# Nanobody mutations at the NR(II) interface, mutant by mutant

The target is nitrogen regulation protein NR(II) from Enterobacterales, possibly just one domain of it.

Target sequence: MATGTQPDAGQILNSLINSILLVDDELAVHYANPAAQQLLAQSARKLFGTPLPELLSYFSLNIGLMRESLEAGQGFTDNEVTLVIDGRSHILSLTAQRLPDNFILLEMARWITSAA

Starting nanobody, numbered straight along the chain: QVQLVESGGGSVQAGGSLRLSCAASGNISKIIVYGWFRQAPGKEREGVAALIRFLGITYYADSVKGRFTVSLDNAKNTVYLQMNSLKPEDTALYYCAAGSFWTEGGVDDPDQYDYWGQGTQVTVSA

Here is the predicted structure of the unmutated complex.
Amino acid sequence: MATGTQPDAGQILNSLINSILLVDDELAVHYANPAAQQLLAQSARKLFGTPLPELLSYFSLNIGLMRESLEAGQGFTDNEVTLVIDGRSHILSLTAQRLPDNFILLEMARWITSAA
Amino acid sequence: QVQLVESGGGSVQAGGSLRLSCAASGNISKIIVYGWFRQAPGKEREGVAALIRFLGITYYADSVKGRFTVSLDNAKNTVYLQMNSLKPEDTALYYCAAGSFWTEGGVDDPDQYDYWGQGTQVTVSA
């Protein structure tokens, strides 16, 4: 797979499979790749500009711990994040990193599926 | 408030090249997408290219793929449109646009952009 001239090639390649989101410091969604839009199962009107937790009926992410790691200049990883949307449960690996202007890049990948 | 100022337009013969610039200023910290649009006489405005900040993701209209390249110089907050192999049908007023969200409309969705420049003219002669 060809990569662009931008950041880490691994991050770019993962956008074909993994859910990629750009959120602001209130976790409002500014960009979602096709995989993320499919995961979140939301119309564009509902999705963009909405804080990510408001799109979900359950989200196990420890937002406080994530913010602490990002404020310390570190990346954040939780290998077992559970989210529920439209009654469907997903168990995902989530990574986060801070970008300029208080944006956060979220990547979510299926780790182990427990779907029925 | 965001201000966008285009430059670099002009006249060129078919097959030639031009590079357009769009200097962004003001409260630009929440901008995550830059786009280029164009409008030829008697036609509707159409999307040409878009660039998502941070991710290096670009989108192009089919009519310009392989000929045009959009890029961003973060240090100068300036968006460029490199236009190669220009054709007479590329003649148009070219607009820079900026927005805080990328939506499903693709490159040709003006409603996703909050701010617009005044435009710069590109004329391509046969």

All the structures and affinity outcomes below are computer predictions, not laboratory measurements.

## CDR2 and the CDR3 loop

The first mutant carried L55E in CDR2 and S100G in CDR3. Predicted affinity was much lower, so the starting design remained the working design. L55 had rested against target Y31; E55 only grazed target L105, and the whole pose shifted. G100 kept the backbone hydrogen bond to target H30 that S100 had made. A charged side chain beside a nonpolar leucine is a plausible cost, though the two mutations weren't separated.

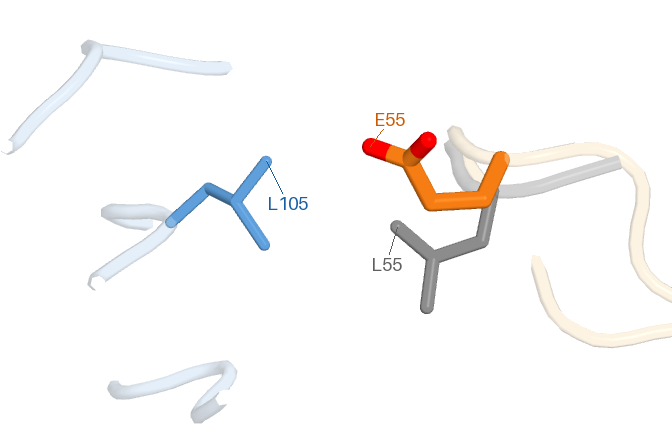
Close-up of L55E near target L105, with the old side chain gray, the new one orange, target residues blue, and the old binder laid onto the new pose. The close-ups each come from a single predicted structure, whose polar contacts are dashed; only those that persist from model to model count as bonds in the text.

The next mutant combined F101N, T103D and Q112L, all in CDR3. It showed a predicted gain in affinity and became the working design. F101 had lain against target H30 and F48; N101 kept F48 and hydrogen-bonded to H30. T103 had touched only F48, whereas D103 reached target A44 and R45 and formed a salt bridge with R45. L112 also contacted R45, where Q112 had no steady partner. The pose shifted, adding an E104 hydrogen bond to target Y31 and a D109 salt bridge to R45. Acidic residues suit a positively charged arginine, which probably helped, but the credit is shared.

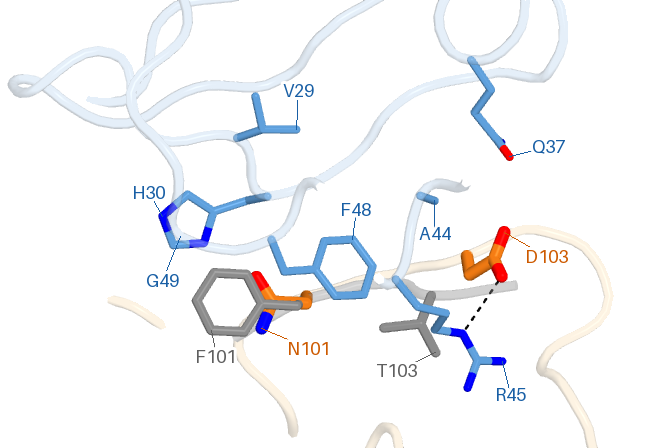
Close-up of F101N and T103D, with target V29, H30, Q37, A44, R45, F48 and G49.

S100D and L112E, both in CDR3, came next. Predicted affinity dropped sharply, and neither mutation was kept. D100 retained the backbone hydrogen bond to H30, and E112 exchanged leucine's contact with R45 for a salt bridge. However, the pose moved, K30 lost its salt bridge with target D24, and D103 lost its side-chain packing against R45. Those losses look too small to explain the size of the drop.

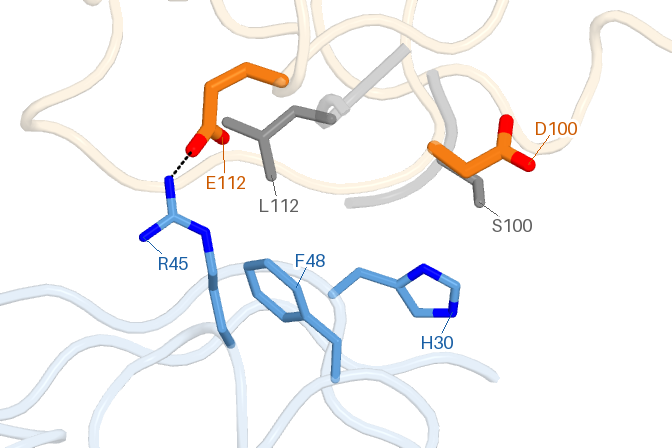
Close-up of S100D and L112E, with target H30, R45 and F48.

## The CDR1 edge and the CDR3 acids

This mutant joined S29I in CDR1, R53A in CDR2 and L112E in CDR3. The result was a large predicted loss, and the working design stood. The model could not place the mutant reliably, so its new contacts can't be read. Before the change, S29 touched target D101, R53 formed a salt bridge with that same aspartate, and L112 lay against R45. Alanine has no charge to offer D101, so R53A is a reasonable suspect, but not an isolated one.

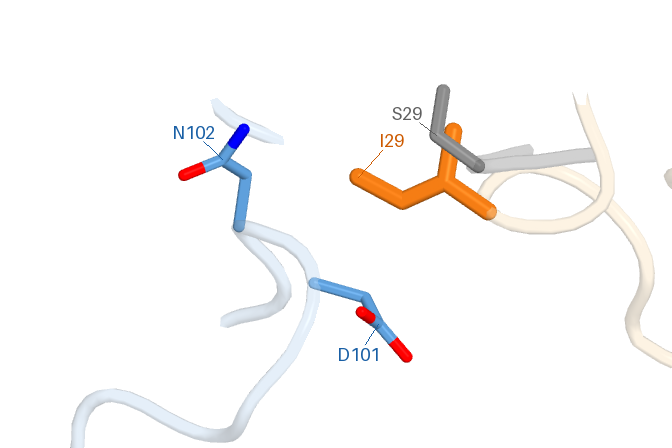
Close-up of S29I, with target D101 and N102.

N101F and D103V were then tested together in CDR3. Predicted affinity decreased, and both were dropped. F101 spread over target V29, H30, F48 and G49 but lost the hydrogen bond to H30. V103 still touched A44 but gave up the salt bridge with R45. Nearby, E104 no longer packed against Y31, nor L112 against R45. Uncharged valine can't replace aspartate's pairing with arginine, which may account for part of the loss.

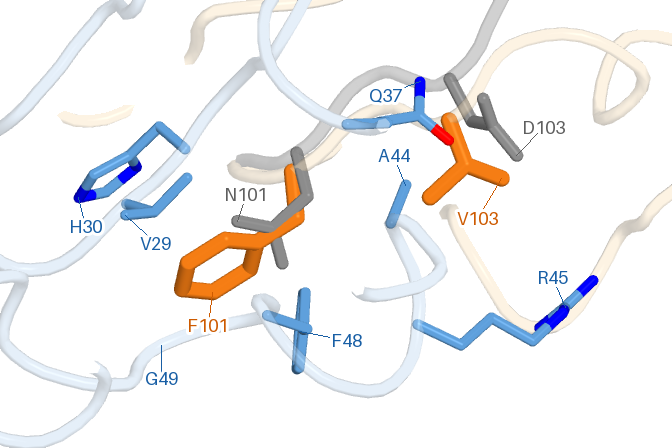
Close-up of N101F and D103V, with target V29, H30, Q37, A44, R45, F48 and G49.

Another mutant paired S29G in CDR1 with G56A in CDR2. Predicted affinity was essentially unchanged, and the working design was retained. G29 merely brushed target D101 and F103, residue 56 had no steady contact before or after, and the K30 salt bridge with D24 disappeared. Serine's small contact with D101 therefore seems to contribute little.

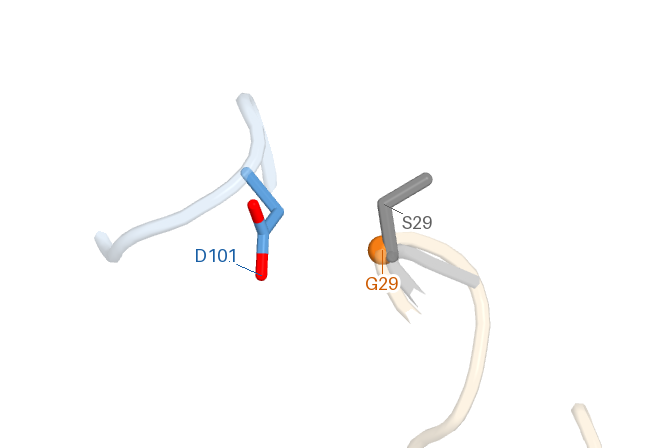
Close-up of S29G, with target D101.

N101Q and E104Q followed, again in CDR3. This mutant had a much lower predicted affinity and was set aside. Q101 still lay against H30 and F48 but lost the hydrogen bond to H30. Q104 kept its hydrogen bond to Y31, while its packing moved from Y31 to target P34. D103 picked up F48. The longer side chain at 101 may fit less well, but these modest contact changes don't fully explain so large a drop.

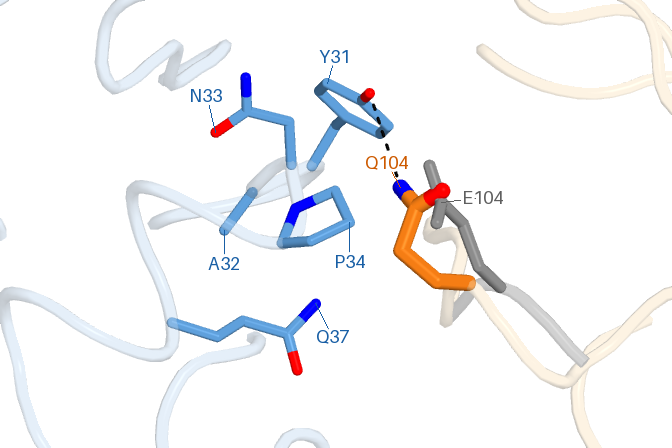
Close-up of E104Q, with target Y31, A32, N33, P34 and Q37.

S29G returned, this time with G56E in CDR2. There was no real change in predicted affinity, and the working design stayed put. G29 again made only glancing contact with D101 and F103, E56 found no steady partner, and K30 again lost D24. Position 56 appears to sit far enough from the target that even a charge there matters little.

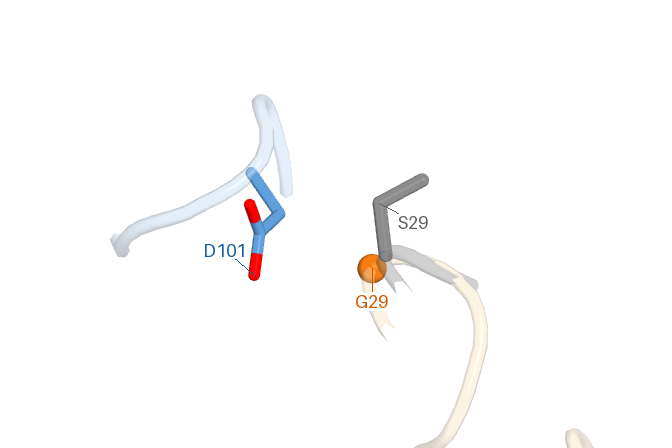
Close-up of S29G from the mutant that also carried G56E, with target D101.

## The hydrophobic patch and its surroundings

The next mutant changed K30F and I32T in CDR1 and F54I in CDR2. A steep predicted loss followed, and none of the three was carried forward. No trustworthy placement emerged, so only the earlier contacts can be described: I32 against target L22, H30 and F103; F54 against L22, L99, P100 and F103; and K30 paired with D24. Threonine is more polar than isoleucine, and isoleucine lacks phenylalanine's aromatic ring, so both probably suit this greasy patch less well.

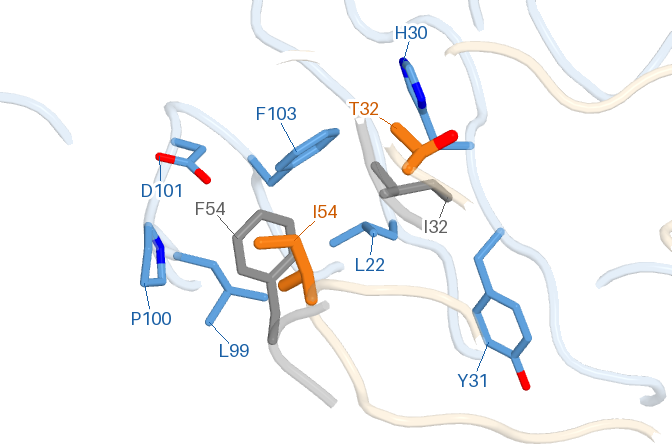
Close-up of I32T and F54I, with target L22, H30, Y31, L99, P100, D101 and F103.

L55G in CDR2 was then combined with L112E in CDR3. Predicted affinity held level, and the working design was kept. G55 lost leucine's contact with L105, while E112 stayed against R45 and added a salt bridge. The pose shifted, and D103 traded its packing on A44 and R45 for F48. The new charge pair may have offset the lost leucine contact. L112E was evidently tolerable here, which casts some suspicion on S100D in the earlier pairing.

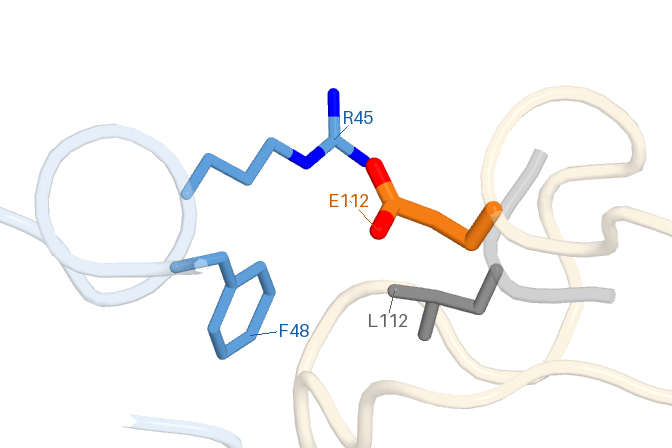
Close-up of L112E, with target R45 and F48.

S100P and G105D made up another CDR3 mutant. Its predicted affinity was about the same, so the working design did not change. P100 preserved the backbone hydrogen bond to H30, and D105 had no steady contact, like the glycine before it. The pose shifted, N101 gained packing on H30, and K30 lost D24. Position 100 probably contributes mainly through its backbone, which would explain the tolerance.

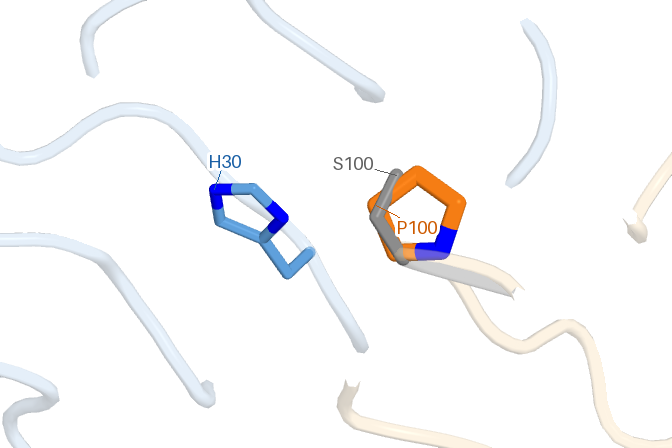
Close-up of S100P, with target H30.

I32R in CDR1 was joined by F54Y and G56N in CDR2. Predicted affinity fell heavily, and the mutant was discarded. Its placement was unreliable, leaving no new contacts to interpret. Arginine would bring a charge to a spot where I32 met L22, H30 and F103, a likely mismatch. Tyrosine keeps the aromatic ring of F54 but adds a polar group, and its separate effect is unknown.

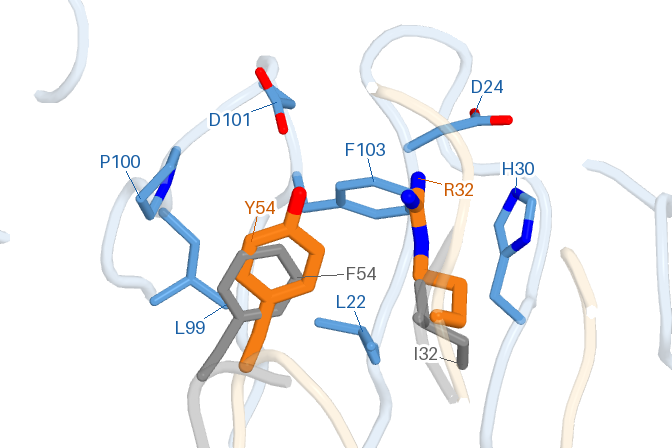
Close-up of I32R and F54Y laid onto the earlier design's pose, with target L22, D24, H30, L99, P100, D101 and F103.

## Positions 52, 100 and the outer loops

I52L in CDR2 and S100K in CDR3 were tried together. Predicted affinity was higher, and this mutant became the working design. L52 packed against target Y31, where I52 had no steady contact. K100 kept the backbone hydrogen bond to H30, and L112 added F48 to its contact with R45. K30 lost its salt bridge with D24. The extra nonpolar contact on Y31 may have helped, but the share due to S100K is unknown.

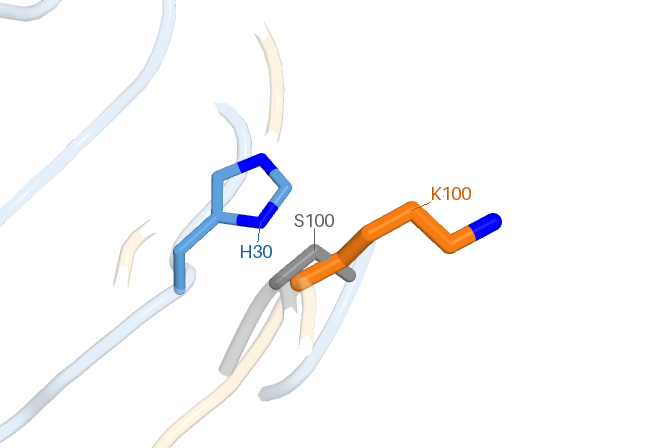
Close-up of S100K, with target H30.

I28T in CDR1, I57N in CDR2 and G105D in CDR3 were then added to that design. Predicted affinity stayed flat, and the working design was left as it was. T28 lightly touched D101, N57 lightly touched Y31, and D105 reached nothing steadily. E104 gained packing on P34. These positions seem to lie at the margin, where small polar changes cost little.

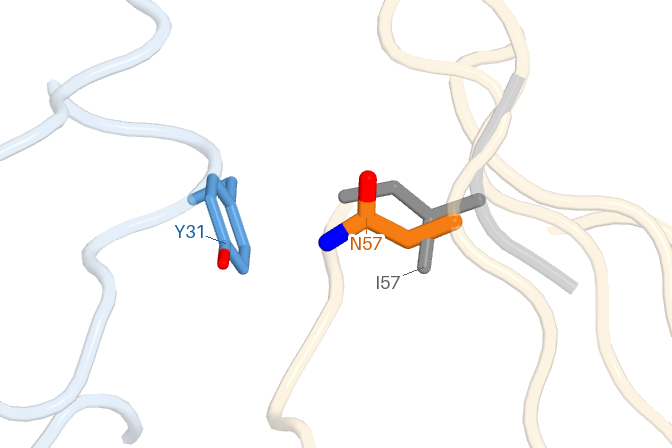
Close-up of I57N, with target Y31.

I32P in CDR1 and F54R in CDR2 formed the next mutant. It brought a large predicted loss, and the working design was unchanged. The model again gave no dependable placement. F54 had been covering L22, L99, P100 and F103, and a charged arginine is probably a poor substitute on that nonpolar surface. Proline's own contribution can't be separated.

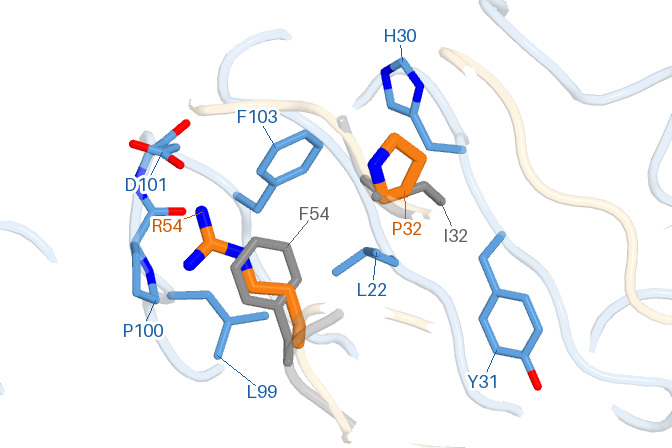
Close-up of I32P and F54R laid onto the earlier design's pose, with target L22, H30, Y31, L99, P100, D101 and F103.

The best design overall was the I52L and S100K mutant, which also carried F101N, T103D and Q112L. Its predicted affinity was far higher than the starting design's.

Final sequence: QVQLVESGGGSVQAGGSLRLSCAASGNISKIIVYGWFRQAPGKEREGVAALLRFLGITYYADSVKGRFTVSLDNAKNTVYLQMNSLKPEDTALYYCAAGKNWDEGGVDDPDLYDYWGQGTQVTVSA

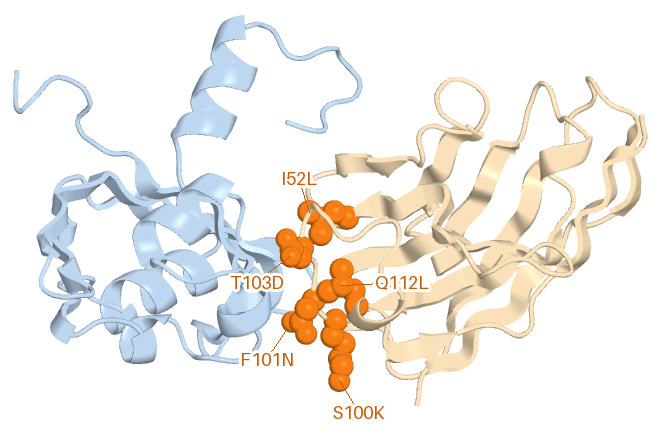
The whole final complex, with the target pale blue, the binder pale orange, and side chains that differ from the start shown as orange spheres.

## What this target wants from a binder

The predictions favor a nonpolar core: isoleucine at 32 and phenylalanine at 54, facing target L22, L99, P100 and F103. Every mutant that altered this pair fared much worse, though the two always changed together. Polar or charged replacements there are best avoided. Beside the core, arginine at 53 suits target D101, though its loss was tested only alongside other mutations.

In CDR3, the predictions favor aspartate at 103 to pair with target R45, asparagine at 101 near H30 and F48, and glutamate at 104 near Y31, all with some doubt because their mutations came in groups. Position 100 supplies a backbone hydrogen bond and accepted proline or lysine; glycine and aspartate appeared only in losing mutants. Leucine at 112 works, and glutamate was tolerated in one pairing.

Leucine at 52 is favored for contact with Y31. At 55, glutamate looks risky, while glycine was tolerated alongside L112E. Positions 28, 29, 56, 57 and 105 offer freedom for mild changes, but little predicted affinity to gain.